Biochemist: The target is a type II toxin-antitoxin system RelE/ParE family toxin from Longimicrobium sp.

Target sequence: MARGLIWTDPVLEDIEELASTLERYSSAYSVTVVRALRKQAERLPLFPFSGRIVPEWGNPAYREVIVFRRYRLIYRLEPEVVIIETVQDTRIPLPGWH

Starting nanobody, numbered sequentially along its chain: QVQLVESGGGSAQPGGSLRLSCAVSGSLFNLRAMGWFRQAPGKQRELVARIRAGTGYINYADSVKGRFTISRDNGWNTVYLQSNSLKPEDSAVYYCNVRLIPSGSYSPEDYWGQGTQVTVSS

Folding the sequences together gives this model.
Amino acid sequence: MARGLIWTDPVLEDIEELASTLERYSSAYSVTVVRALRKQAERLPLFPFSGRIVPEWGNPAYREVIVFRRYRLIYRLEPEVVIIETVQDTRIPLPGWH
Amino acid sequence: QVQLVESGGGSAQPGGSLRLSCAVSGSLFNLRAMGWFRQAPGKQRELVARIRAGTGYINYADSVKGRFTISRDNGWNTVYLQSNSLKPEDSAVYYCNVRLIPSGSYSPEDYWGQGTQVTVSS
């Protein structure tokens, strides 16, 4: 059975801020990045293990795919659902699991 | 549990500067943002400056833009607020804030320090 896909309100706010920031450089690029993030997320219910385990956390429930070598799309796997947790710029350190 | 300890508050003359620091300890799993808020007597707590963990985007309140600078170390263990060109209107208790989503949750939670007083003489 294919998993559902959940976008959390916090991640949607982060995507809106990313889009707004990118728009200052290029409206076309901003649209392209947002579309790529959505497209990658929509594949995850069918290919839930296609991302690697987030190296900073080392927890197999949390995986990521990289978009444009820049944006880490971090998701959590549950039995019935894929939850989009965070979009992280690869140049910004991600705190480790404690 | 995240714990936050502010320091660097005190008294300043108008036009002066203070550097606030917030020491952050505990789990920063799924960190969303770190920042500074302030509350003057009789007023609601207001955002001063915030860094989003994912994008690095920084948001300043209009009242401090150009005068205050937020920064952090690479490990997110310390967040700073460099407060320049201080005005009597900047007098308030300044609170460090961490926003994160706990493991297994969908909802963000806010954690607060005890606050540090900033007083700018009139």

Structural biologist: All structures and effects on binding here are computed by a model, not measured.

Biochemist: The first trial puts F to D at position 29, in the nanobody's CDR1. That phenylalanine rests against the target's W57, Y62 and W97. What happens?

Structural biologist: Predicted affinity is far lower, and the model cannot place the nanobody reliably. A small, charged carboxylate is probably a poor replacement for a ring among aromatic side chains.

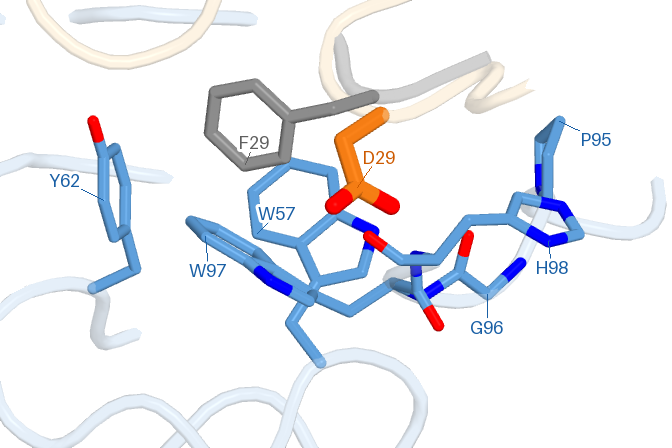
F to D at position 29, overlaid on the earlier pose near target W57, Y62 and W97, with the old side chain gray, the new one orange and target residues blue. These views use one predicted model apiece and draw its polar contacts as dashes; the text counts only contacts that most of the models share.

Biochemist: Next come N to T at position 30 and G to K at position 56, in CDR2. N30 hydrogen-bonds to target E85 and T86, while G56 grazes target I92.

Structural biologist: The pair ranks far lower, with no dependable binding geometry. Lost hydrogen bonds or crowding where glycine sat could be responsible, but the trial cannot separate them.

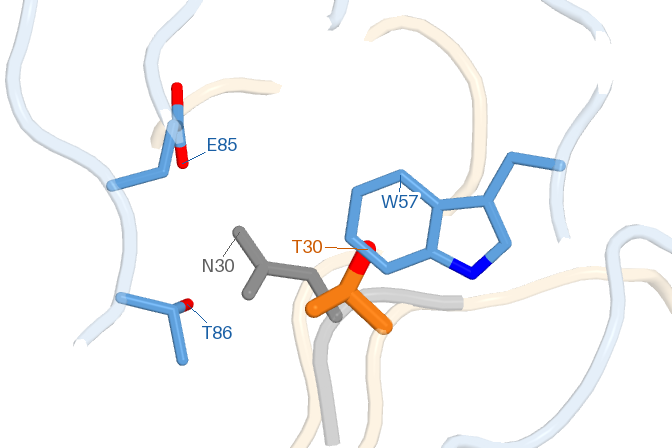
N to T at position 30, overlaid on the earlier pose beside target W57, E85 and T86.

Biochemist: What about F to I at position 29, again replacing the ring against target W57, Y62 and W97?

Structural biologist: It ranks far lower, and its placement is uncertain. Hydrophobicity alone seems insufficient, since branched isoleucine lacks the broad, flat face of a ring.

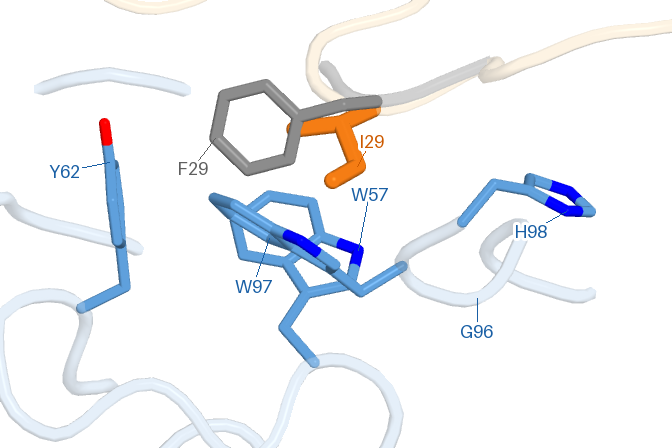
F to I at position 29, overlaid on the earlier pose near target W57, Y62 and W97.

Biochemist: And F to N at position 29, in that same aromatic cluster?

Structural biologist: Again predicted affinity is far lower, without a trustworthy pose. Charged, aliphatic and neutral polar replacements all fare poorly, which suggests the ring itself matters. The starting design remains the template.

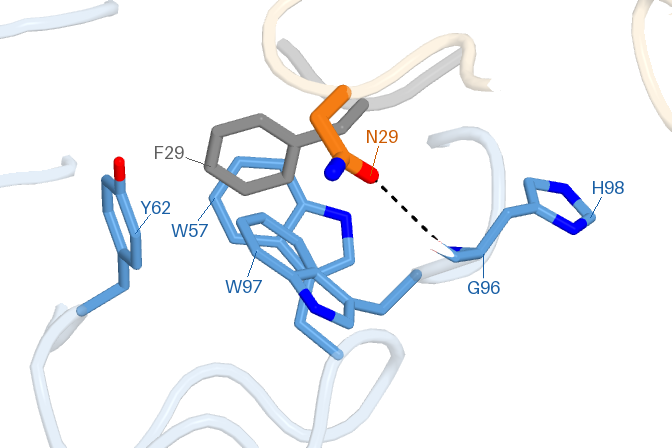
F to N at position 29, with target W57, Y62 and W97.

Biochemist: In CDR2, Y57 lies against target E17. How does Y to H at position 57 do?

Structural biologist: It ranks about level with the template, which stays. Histidine keeps that contact and hydrogen-bonds to target E17 and R24. Such bonds may merely replace those the groups would make with water.

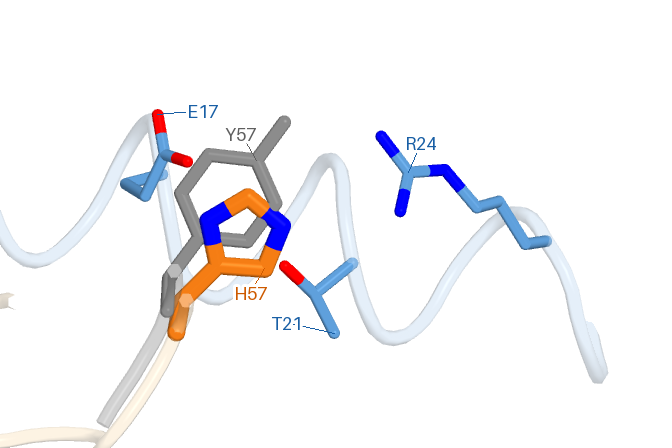
Y to H at position 57, with target E17, T21 and R24.

Biochemist: Now R to E at position 32, with G to E at position 54. In CDR1, R32 forms a salt bridge with target D14 and a hydrogen bond with T86. In CDR2, G54 pairs backbone to backbone with target D89.

Structural biologist: Predicted affinity is far lower, and no convincing complex emerges. Both substitutions bring negative charge toward an acidic surface, so repulsion is plausible, though neither can be singled out.

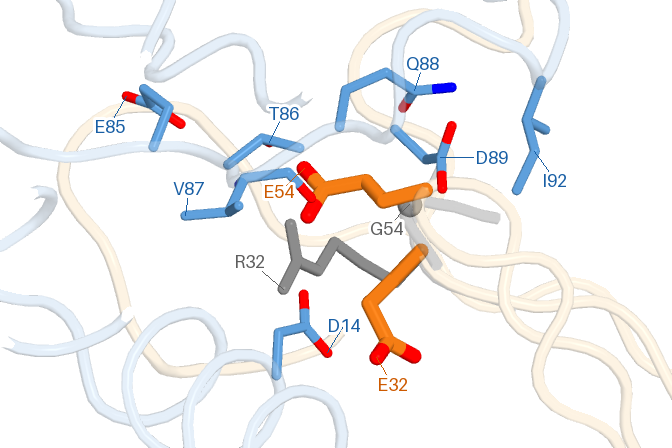
R to E at position 32 and G to E at position 54, overlaid on the earlier pose near target D14, T86 and D89.

Biochemist: CDR3's S105 hydrogen-bonds through its backbone to target R76. What does S to E at position 105 give?

Structural biologist: Essentially no change in rank, so it is not adopted. The glutamate only brushes R76, forming no salt bridge, and nanobody T55 loses contact with target L18. A nearby opposite charge apparently guarantees nothing.

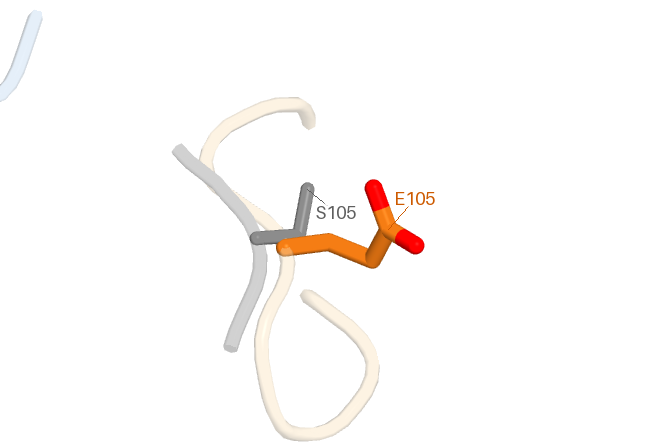
S to E at position 105, with no target residue close enough to be drawn.

Biochemist: Then N to S at position 30, replacing the amide that bonds to target E85 and T86?

Structural biologist: That ranks lower. Serine makes only marginal contact with E85, although nanobody R72 gains a contact with target P93. The side chain is probably too short to maintain asparagine's hydrogen bonds.

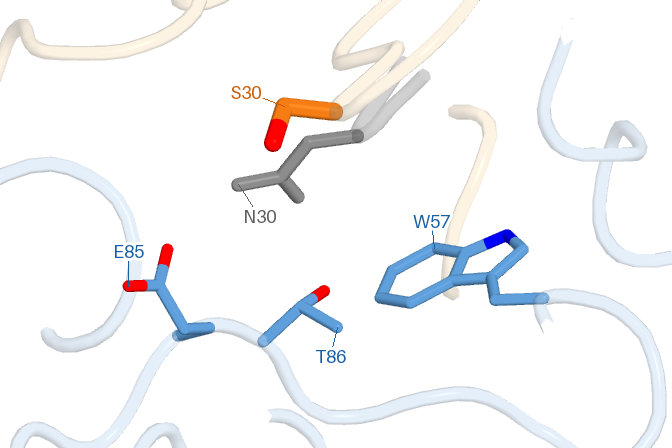
N to S at position 30, with target W57, E85 and T86.

Biochemist: The next trial combines L to F at position 28 and G to R at position 56. L28, in CDR1, leans on target P95, and G56 skims target I92.

Structural biologist: Predicted affinity is far lower, with the pose unresolved. Both trials placing a long, positive residue at 56 fare badly, hinting at limited room, but each includes another substitution.

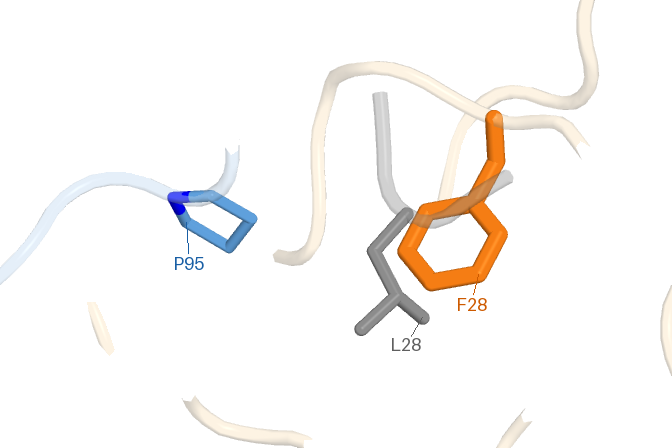
L to F at position 28, overlaid on the earlier pose beside target P95.

Biochemist: How about N to K at position 30, again starting from those hydrogen bonds to target E85 and T86?

Structural biologist: Predicted affinity is higher, and this becomes the template. Lysine forms a salt bridge with E85, likely helped by the reach and charge that serine lacks. Elsewhere, nanobody R32 gains a salt bridge with target E13 and Y57 engages target R24, while Y106 leaves target I83, so the benefit may not be wholly local.

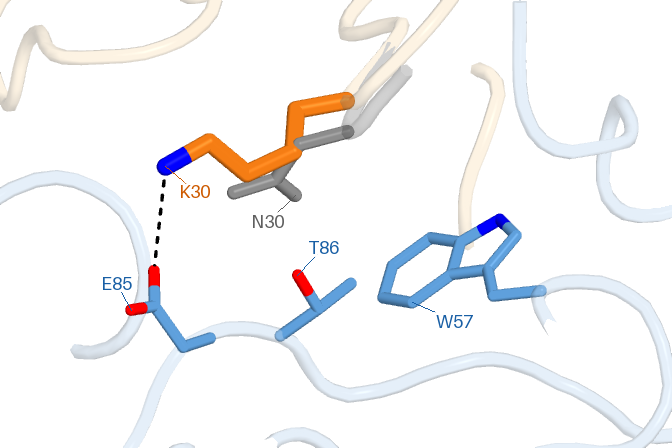
N to K at position 30, with target W57, E85 and T86.

Biochemist: With K30 in place, take G to S at position 54 and Y to F at position 57. G54 has its backbone bond to target D89, and Y57 now touches and hydrogen-bonds to target R24.

Structural biologist: The combination ranks higher, and both substitutions enter the template. S54 retains the backbone bond and adds a hydrogen bond to target D14. F57 settles against L18 and T21 of the target's helix. Either the added polar contact or the nonpolar packing could explain the gain.

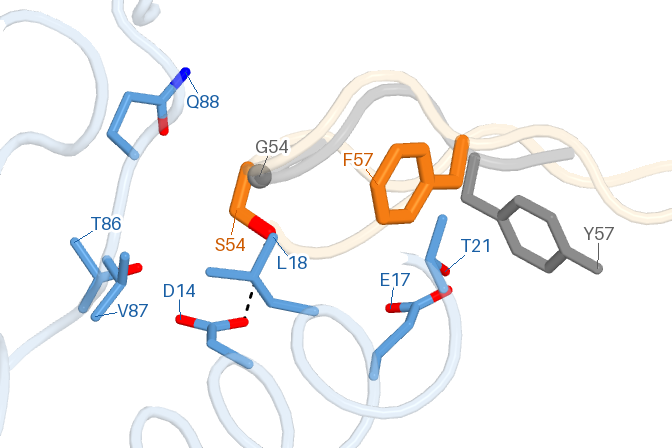
G to S at position 54 and Y to F at position 57, with target D14, L18 and T21.

Biochemist: CDR2's R52 makes salt bridges with target D14 and E17 and lies along E17. What of R to Y at position 52?

Structural biologist: Predicted affinity is lower. Tyrosine still lies against E17, but the salt bridges disappear, and nanobody F57 loses target T21. These acidic residues seem to prefer a positive partner.

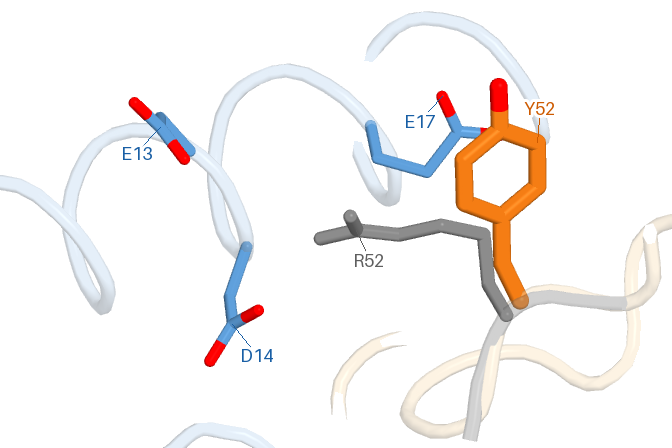
R to Y at position 52, with target E13, D14 and E17.

Biochemist: Next are F to Y at position 29 and Y to R at position 106. F29 sits among target W57, Y62 and W97. Y106, in CDR3, currently touches target T8 and hydrogen-bonds to R76.

Structural biologist: Together they rank far lower. Y29 keeps the aromatic contacts and adds a hydrogen bond to Y62, whereas R106 finds no lasting partner. Arginine might be repelled by R76, but a poorly accommodated hydroxyl at 29 is also possible.

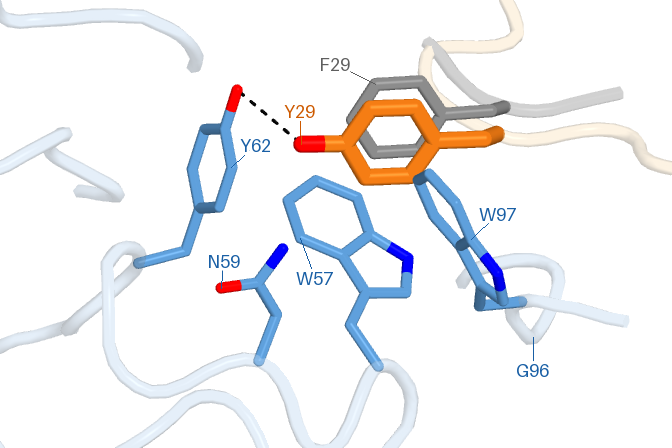
F to Y at position 29, with target W57, Y62 and W97.

Biochemist: I101, in CDR3, rests on target P10. Does I to Y at position 101 change anything?

Structural biologist: It ranks lower. Tyrosine still meets P10, but nanobody L28 loses target P95. The larger ring may shift how the nanobody sits.

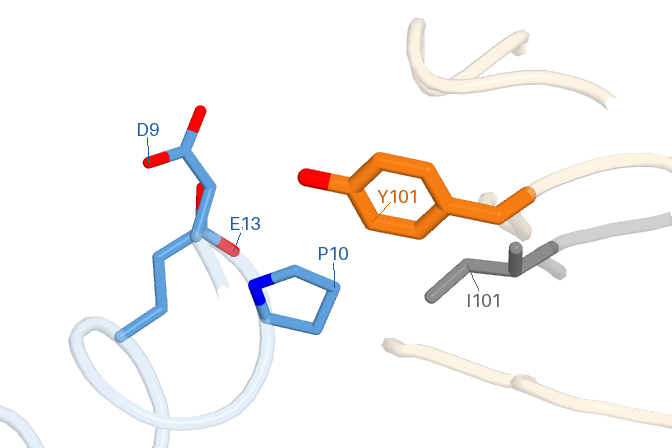
I to Y at position 101, with target D9, P10 and E13.

Biochemist: And S to Y at position 27, in CDR1, where serine only just reaches target W97?

Structural biologist: Predicted affinity is far lower. Tyrosine both presses against W97 and hydrogen-bonds to it, so the contacts do not account for the result.

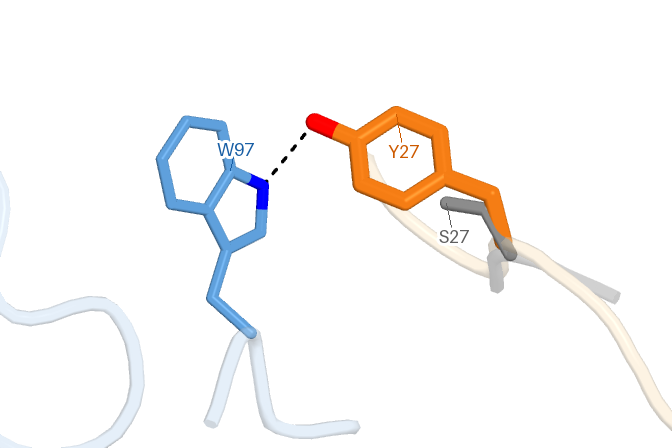
S to Y at position 27, with target W97.

Biochemist: In CDR2, T55 now lightly touches target D89 and I92. What about T to S at position 55?

Structural biologist: That ranks higher and joins K30, S54 and F57 in the template. Serine makes the same faint contacts, so they offer no explanation. Removing the branching methyl group might let the loop sit more easily.

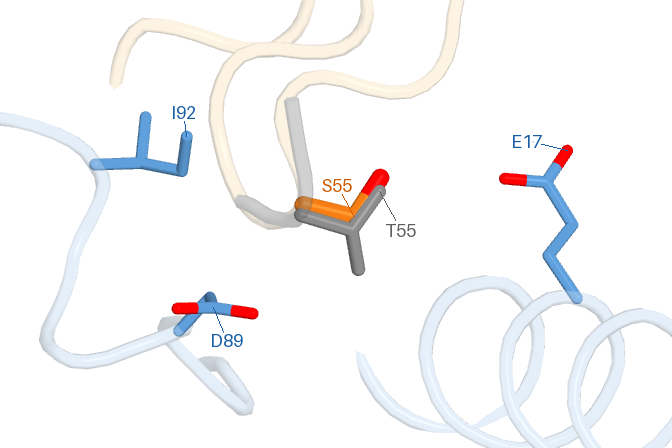
T to S at position 55, with target E17, D89 and I92.

Biochemist: Now L to Y at position 28, with F to L at position 57. L28 contacts target P95, and F57 contacts target T21.

Structural biologist: Predicted affinity is lower. Y28 lies against target H98 and hydrogen-bonds to it, while L57 scarcely reaches T21. Nanobody F29 exchanges target W57 for E85, and K30 trades its E85 salt bridge for one with D14, plus a bond to E85's backbone. The CDR1 rearrangement or the reduced helix contact could be the cost.

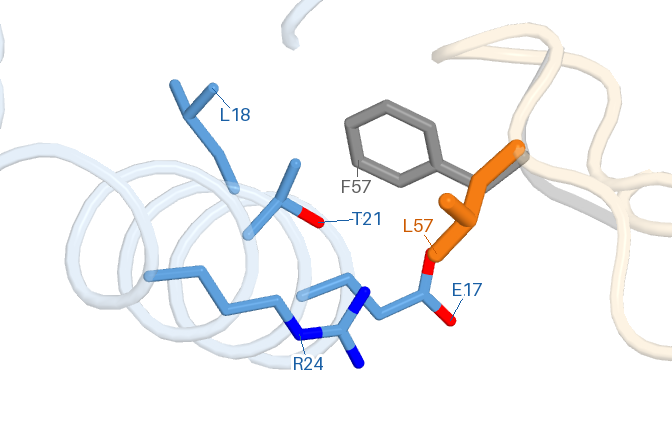
F to L at position 57, with target E17, L18, T21 and R24.

Biochemist: What happens with R to Y at position 32? The arginine now has salt bridges with target E13 and D14, hydrogen bonds to T86 and P10's backbone, and contact with P10's ring.

Structural biologist: It ranks far lower. Tyrosine touches P10 and hydrogen-bonds to E13, but the salt bridges are gone. Nanobody K30 and S54 gain hydrogen bonds to target T86 and Q88, respectively, while L28 loses P95. Arginine's charge and ability to link several partners probably make it hard to replace.

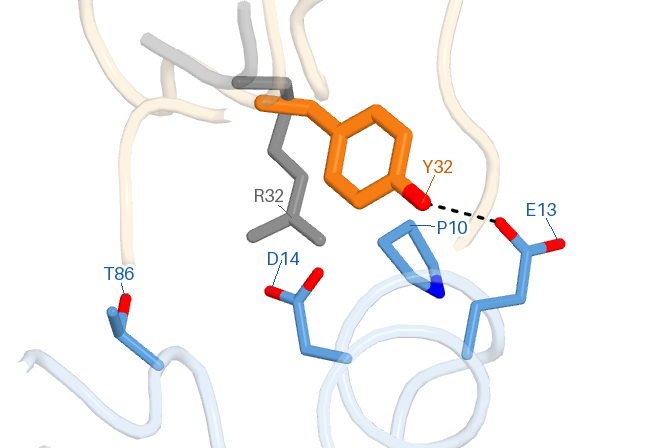
R to Y at position 32, with target P10, E13, D14 and T86.

Biochemist: And I to Y at position 101 on the template carrying S55, with isoleucine still against target P10?

Structural biologist: Predicted affinity is lower here too. Tyrosine keeps P10 and adds a hydrogen bond to target E13, and nanobody R72 reaches target P93. Yet L28 again loses P95, supporting the idea that bulk here disturbs packing elsewhere.

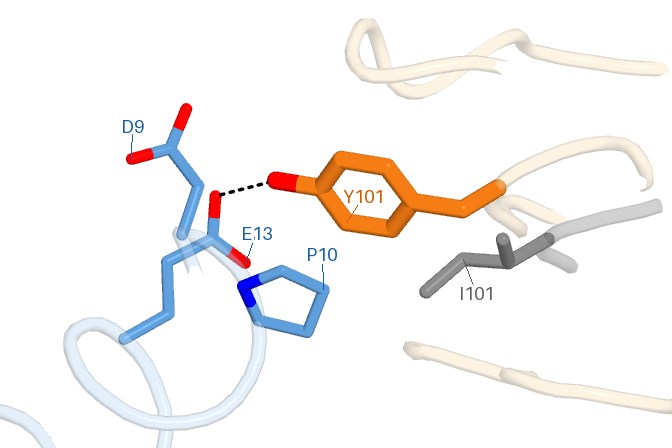
I to Y at position 101, with target D9, P10 and E13.

Biochemist: Which design is best overall?

Structural biologist: The template with N to K at position 30, G to S at 54, T to S at 55 and Y to F at 57. It ranks far higher than the start, and its interface is predicted with confidence.

Final sequence: QVQLVESGGGSAQPGGSLRLSCAVSGSLFKLRAMGWFRQAPGKQRELVARIRASSGFINYADSVKGRFTISRDNGWNTVYLQSNSLKPEDSAVYYCNVRLIPSGSYSPEDYWGQGTQVTVSS

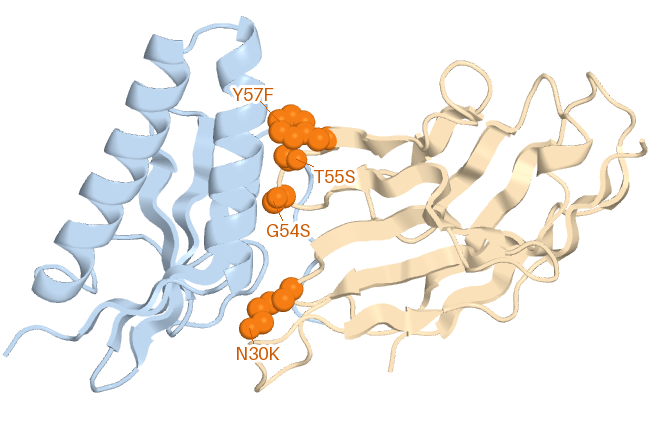
The final complex, with the target pale blue, the nanobody pale orange and side chains differing from the start as orange spheres.

Biochemist: So what does this target want from a binder?

Structural biologist: The predictions favor phenylalanine at nanobody position 29, against target W57, Y62 and W97, and positive side chains facing the acidic residues. K30 pairs with target E85, despite the like charge of nearby R76. R32 pairs with target E13 and D14, and R52 with E17.

In CDR2, they favor small residues at 54 and 55, with S54 reaching target D14, and a ring at 57 against the helix, although the substitutions at 54 and 57 in this design are only assessed together. Backbone bonds from nanobody A53 and S54 to target Q88 and D89 complete that region. Nanobody L28, L31 and framework W76 cover target P95, I101 rests on P10, and Y106 bonds to R76.

They disfavor nonaromatic residues at 29, serine at 30, and tyrosine at 27, 32, 52 or 101. Acidic residues at 32 and 54, long basic ones at 56 and rings at 28 are suspect, but appear only in paired substitutions. Extra hydrogen bonds alone are a poor guide to predicted affinity.